Fitting a nanobody to an AtuA-like ferredoxin-fold protein

How does a binder grip a sheet where charged, polar and greasy side chains lie side by side? Covering the greasy ones releases water, but burying the others is costly unless they find new partners. Our target, a bacterial AtuA-like ferredoxin-fold domain-containing protein, poses this problem.

The target sequence: MILRELAHARTGDKGDISCVSVIAYDMADYPRLMQVVTVERVAAHFAGIAKGPVRRYELPGIGALNFVLKGALGGGVTRSLALDAHGKCLASLMLELDIPADAGSS

The starting nanobody, our first lead: QLQLVESGGGLVQAGGSMRLSCAASGFSSDAPMGWHRQAPGKQRELVAKIIDTDTFYDDSVKGRFTISRDNTKNTVYLQMNSLKVEDTAVYYCAALGDEDGMYYEYWGQGTQVTVSS

Every structure and binding outcome here is a computational prediction, and none comes from an assay. Residues are numbered sequentially along each chain, not by an antibody scheme.

We begin with G34N and I51R. In the binder's CDR1, Gly34 grazes target Ile62, while Ile51 in CDR2 rests against target His8, Ile23 and Tyr25. What verdict would you give the pair? Unfavourable: predicted binding goes down, and no reliable pose emerges. Arginine may suit that largely nonpolar patch poorly, though either mutation could be responsible.

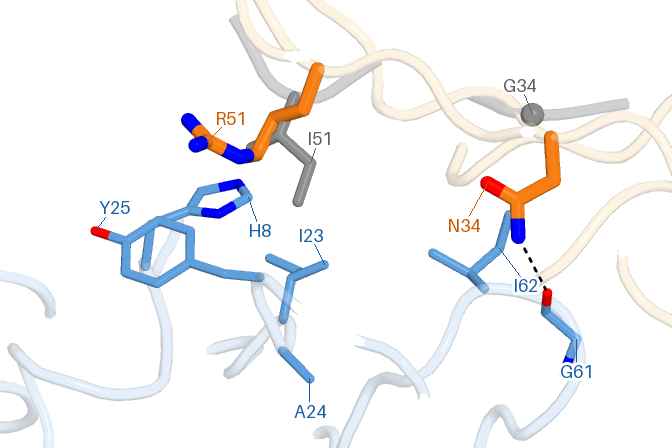
G34N and I51R near target His8, Ile23, Tyr25 and Ile62, with old side chains gray, new ones orange and target residues blue. Only one of the repeated predictions is pictured each time, with dashes for its possible hydrogen bonds; the text goes by what most predictions agree on, which may be fewer bonds.

A31K and P32Q both alter CDR1, where Ala31 brushes target Arg10 and Pro32 lies against target Arg10 and Ile23. Do they make the binder stickier? No, it is predicted to be far less sticky, and its placement is uncertain. Lysine might repel Arg10, and losing proline might loosen the loop.

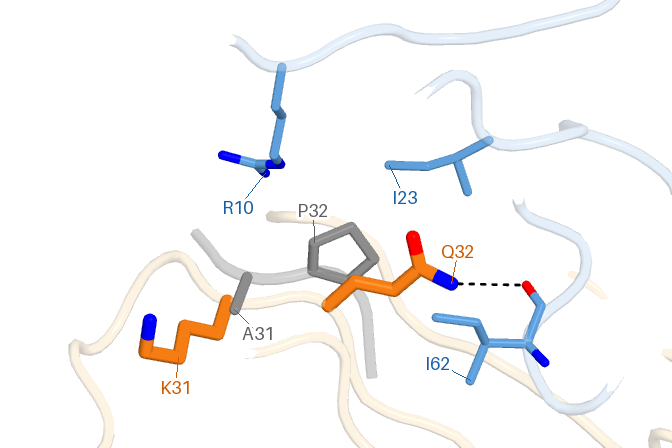
A31K and P32Q beside target Arg10, Ile23 and Ile62.

In CDR3, Ala95 and Asp100 only just reach target Ile62 and Lys14, respectively. What do A95T and D100P do to binding? They weaken it in the model. Thr95 stays marginal, while Pro100 meets target Gly12, Asp13 and Lys14. Elsewhere, binder Asp98 gains a salt bridge to target Arg10, but packing against target Val68 and Thr11 is lost, suggesting a costly rearrangement of the loop.

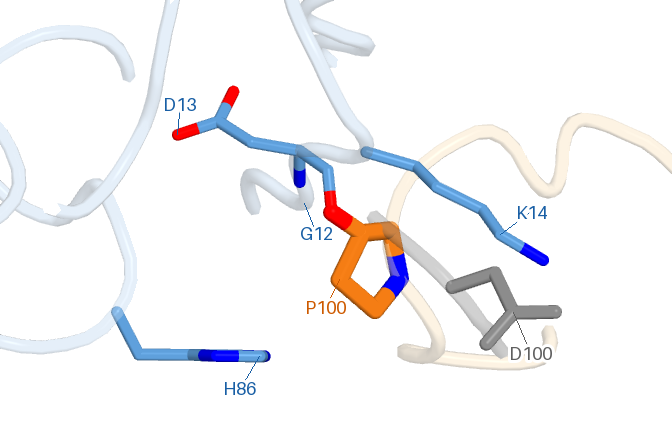
D100P near target Gly12, Asp13 and Lys14, with the old binder laid onto the new pose.

A31E revisits the alanine near target Arg10, and Y104V shortens a CDR3 residue that skims target Leu59. Briefly, their effect on binding? They greatly impair it, by prediction. With no dependable pose, the contacts cannot say why.

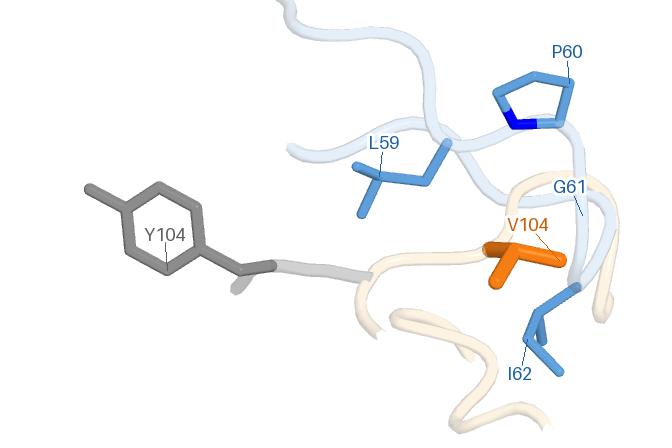
Y104V near target Leu59 and Pro60, laid onto the earlier pose.

E105I replaces a CDR3 glutamate that leans on target Leu59 and Gly61 and hydrogen-bonds to the backbone of target Gly61 and Ile62. Your verdict? Unfavourable: computed binding falls. Isoleucine touches all three residues, but its side chain cannot form those hydrogen bonds, which probably explains the drop. Binder Trp107 also loses contact with target Gly61.

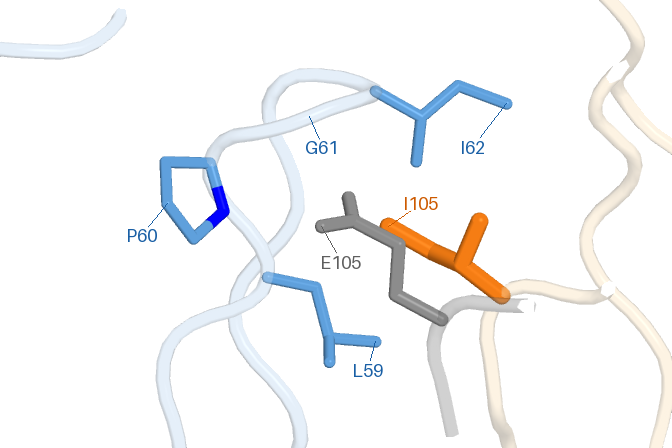
E105I against target Leu59, Pro60, Gly61 and Ile62.

P32L replaces the proline over target Arg10 and Ile23, while E99S changes a CDR3 residue with no lasting target contact. Is this binder stickier? No, far less sticky in the prediction, with no settled pose. Pro32's place at the interface makes it the likelier cause, although this step does not isolate it.

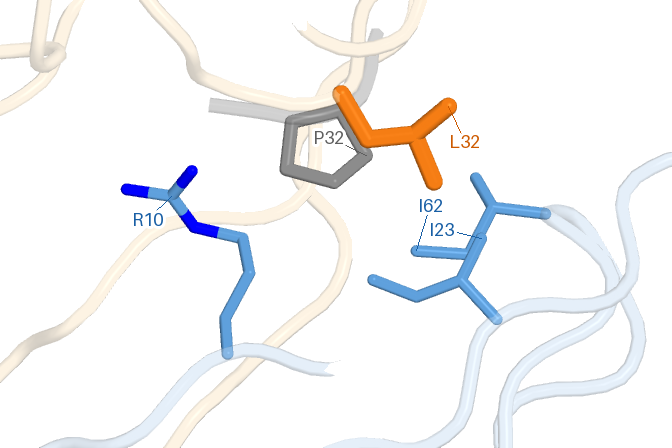
P32L beside target Arg10, Ile23 and Ile62.

Met102 in CDR3 sits against target Val68. What does M102R do to binding? It strengthens predicted binding, and this variant becomes the current lead. Arg102 keeps the Val68 contact and reaches target Tyr57, while binder Asp100 gains a salt bridge to target Lys14. Arginine plausibly fits because its stem can cover a valine and its charged tip suits an aromatic ring.

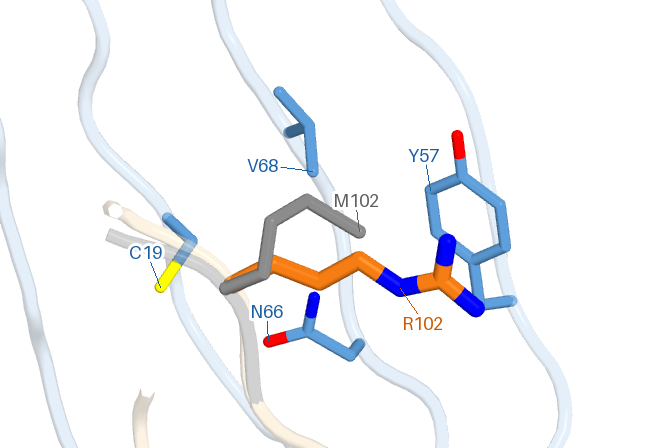
M102R among target Cys19, Tyr57, Asn66 and Val68.

Next come P32Q and G34F, at the proline over target Arg10 and Ile23 and the glycine grazing target Ile62. In short, their effect? Essentially none is predicted, so the current lead stays. Gln32 keeps touching Arg10 and hydrogen-bonds to target Ser21, while Phe34 covers Ile23 and Ile62. The binder's framework residues His36 and Leu46, however, let go of target Gly61 and Met27. Gains and losses may cancel.

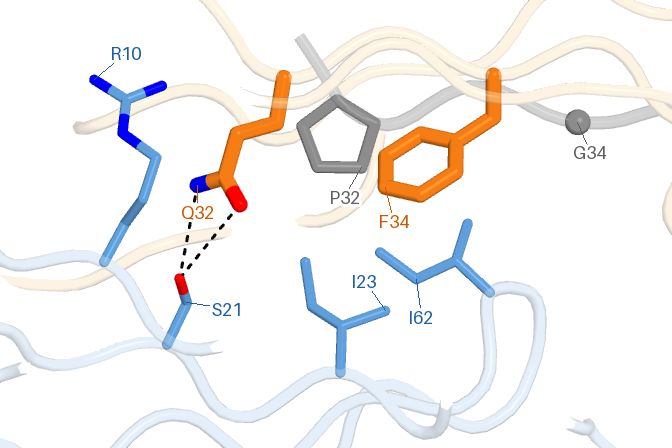
P32Q and G34F near target Arg10, Ser21, Ile23 and Ile62.

P32K changes that same proline alone. How would you judge it? Very unfavourable: modelled binding drops sharply, and the pose becomes unreliable. A flexible, positive side chain is probably a poor substitute for a compact ring between target Arg10 and Ile23.

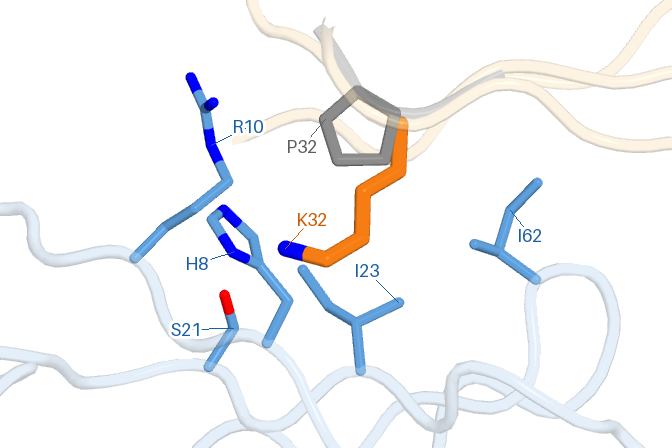
P32K near target Arg10 and Ile23, laid onto the earlier pose.

Now P32L replaces the proline while R102M restores methionine where arginine touches target Tyr57 and Val68. Any stickier? No, the binder is expected to be much less sticky. Met102 retains both neighbours, but Leu32 trades target Arg10 for Ile62, and binder Lys49 loses its hold on target Met27 and the Ile62 backbone. Leucine may shift the interface, compounding the reversal of an earlier gain.

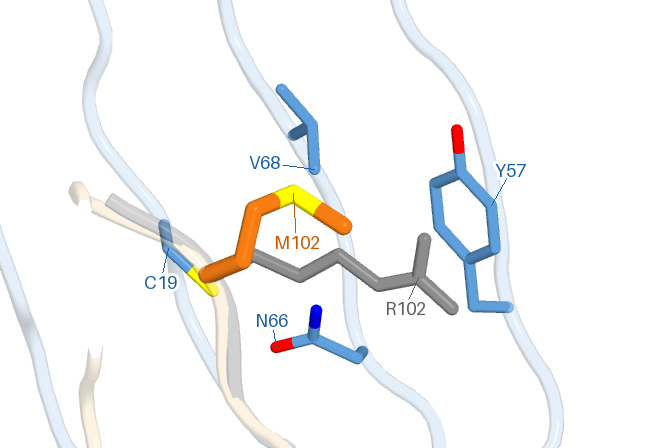
R102M beside target Tyr57 and Val68.

Met33 in CDR1 scarcely reaches target Ile62, whereas Ile51 covers target His8, Ile23 and Tyr25. What do M33S and I51R do to binding? They greatly weaken it in the model, leaving no trustworthy pose. Both Arg51 variants have now lost ground, hinting that a long, charged residue is unwelcome there, though neither tests it alone.

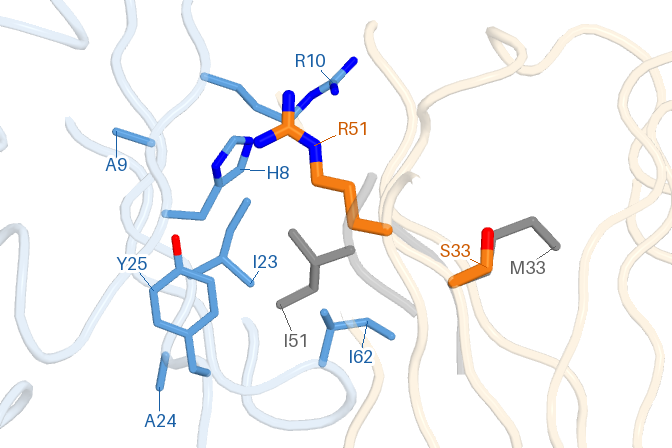
M33S and I51R near target His8, Ile23, Tyr25 and Ile62, laid onto the earlier pose.

Leu96 in CDR3 nestles among target Ile23, Leu59 and Ile62. Briefly, L96F and binding? The mutation severely impairs predicted binding. Phe96 keeps Leu59 but leaves both isoleucines for target Arg10, Ser21 and Ala64. The rigid ring seems unable to fit the greasy space that leucine fills.

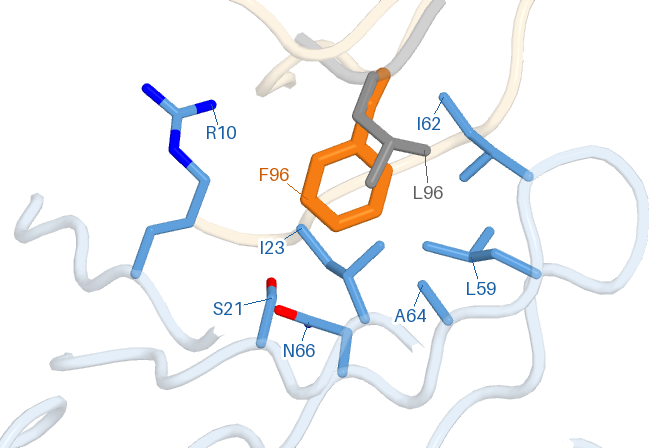
L96F among target Arg10, Ser21, Ile23, Leu59 and Ile62.

D52R changes a CDR2 aspartate with no stable target partner. With it comes Y103F in CDR3, where tyrosine contacts target Arg10, Thr11, Cys19, Ser21 and Asn66 and hydrogen-bonds to the Thr11 backbone. What is your verdict? Favourable: computed binding goes up, and both mutations join the current lead. Phe103 gives up the hydrogen bond but keeps those neighbours and adds target Gly12. Arg52 reaches target His8, and binder Asp54 meets target Tyr25. Broader coverage may explain the gain, but neither mutation can claim it alone.

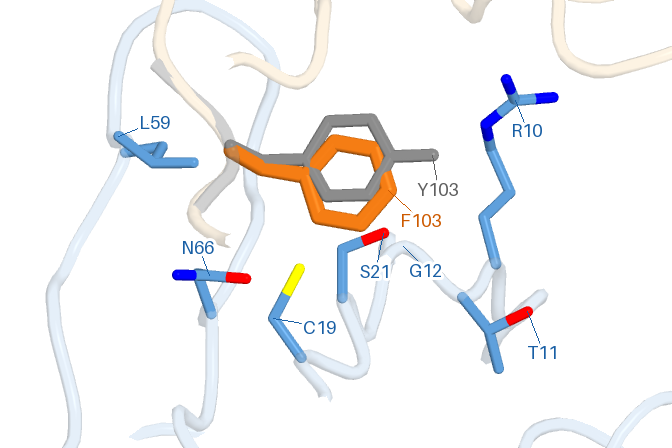
Y103F among target Arg10, Thr11, Gly12, Cys19, Ser21 and Asn66.

Lys49 in CDR2 hydrogen-bonds to the backbone of target Ala24 and Ile62 and touches Met27. Gly101 in CDR3 lightly skirts target Asp13, Lys14, Ile17, Cys19 and Val68. Do K49V and G101E make the binder stickier? No, far less sticky by prediction, with no clear pose. Valine cannot replace lysine's hydrogen bonds, and glutamate may crowd a tight spot.

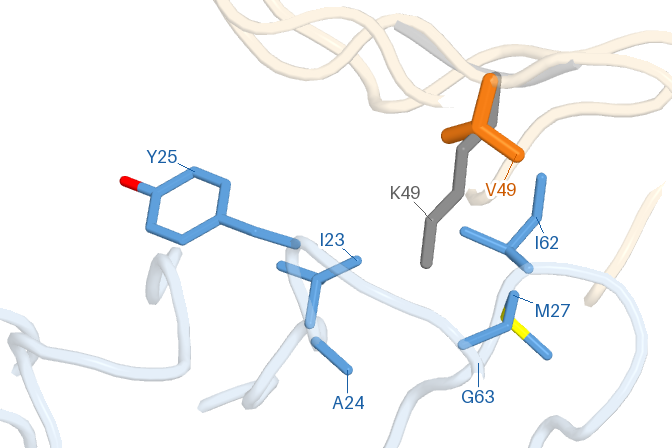
K49V near target Ala24, Met27 and Ile62, laid onto the earlier pose.

G101S alters that same glycine, and R102K replaces the arginine against target Tyr57 and Val68. What happens to binding? It is predicted to weaken greatly. Ser101 contacts target Lys14 and Ile17, while Lys102 keeps Tyr57 but loses Val68. The loop may need glycine's flexibility, arginine's broad tip, or both.

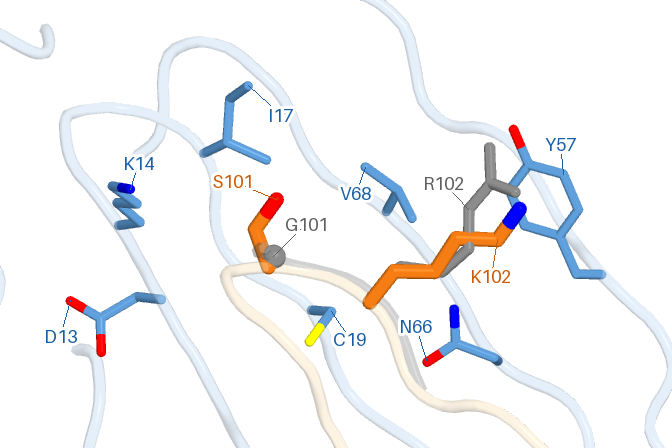
G101S and R102K near target Lys14, Ile17, Tyr57 and Val68.

I51V trims the residue over target His8, Ile23 and Tyr25, and D98L replaces a CDR3 aspartate in faint contact with target Gly12. In brief, their effect? They improve predicted binding, and both are kept. Val51 preserves the same partners, while Leu98 settles against Gly12. A nonpolar side chain may cover that glycine more cheaply than a charged one, though the two contributions are not separated.

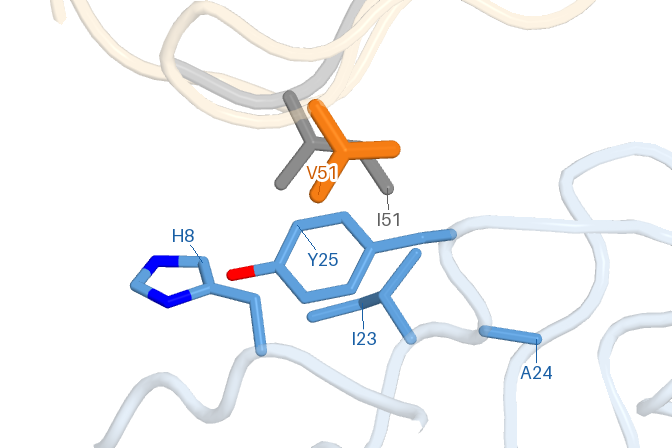
I51V against target His8, Ile23 and Tyr25.

This design is the best overall. It carries I51V, D52R, D98L, M102R and Y103F, has a confidently modelled interface, and is predicted to bind far better than the start.

Its sequence: QLQLVESGGGLVQAGGSMRLSCAASGFSSDAPMGWHRQAPGKQRELVAKIVRTDTFYDDSVKGRFTISRDNTKNTVYLQMNSLKVEDTAVYYCAALGLEDGRFYEYWGQGTQVTVSS

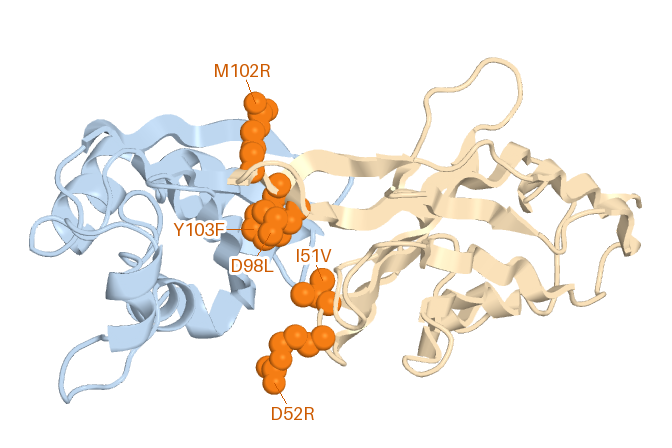
The final complex, with the target pale blue, the binder pale orange and side chains that differ from the start as orange spheres.

So what does this target want? Across its sheet, the predictions favour nonpolar side chains of closely matched shape: binder Pro32, Val51 and Leu96 around target Ile23, and an aromatic ring at binder position 103. They favour arginine at binder position 102 beside target Tyr57. The binder's Arg52 and Leu98 extend the interface, though each is supported only as part of a pair.

The favoured designs also keep their polar anchors. Binder Ser28 and Asp30 hold target Arg10, binder Asp100 pairs with target Lys14, and binder His36, Lys49 and Glu105 hydrogen-bond to the target's Gly61–Ile62 backbone.

On the binder, the predictions argue against lysine at 32, phenylalanine at 96 and isoleucine at 105. Less directly, they discourage leucine at 32, arginine at 51 and adding a side chain at 101. Replacing Pro32 breaks even only when glutamine comes with Phe34, so proline remains the safer choice.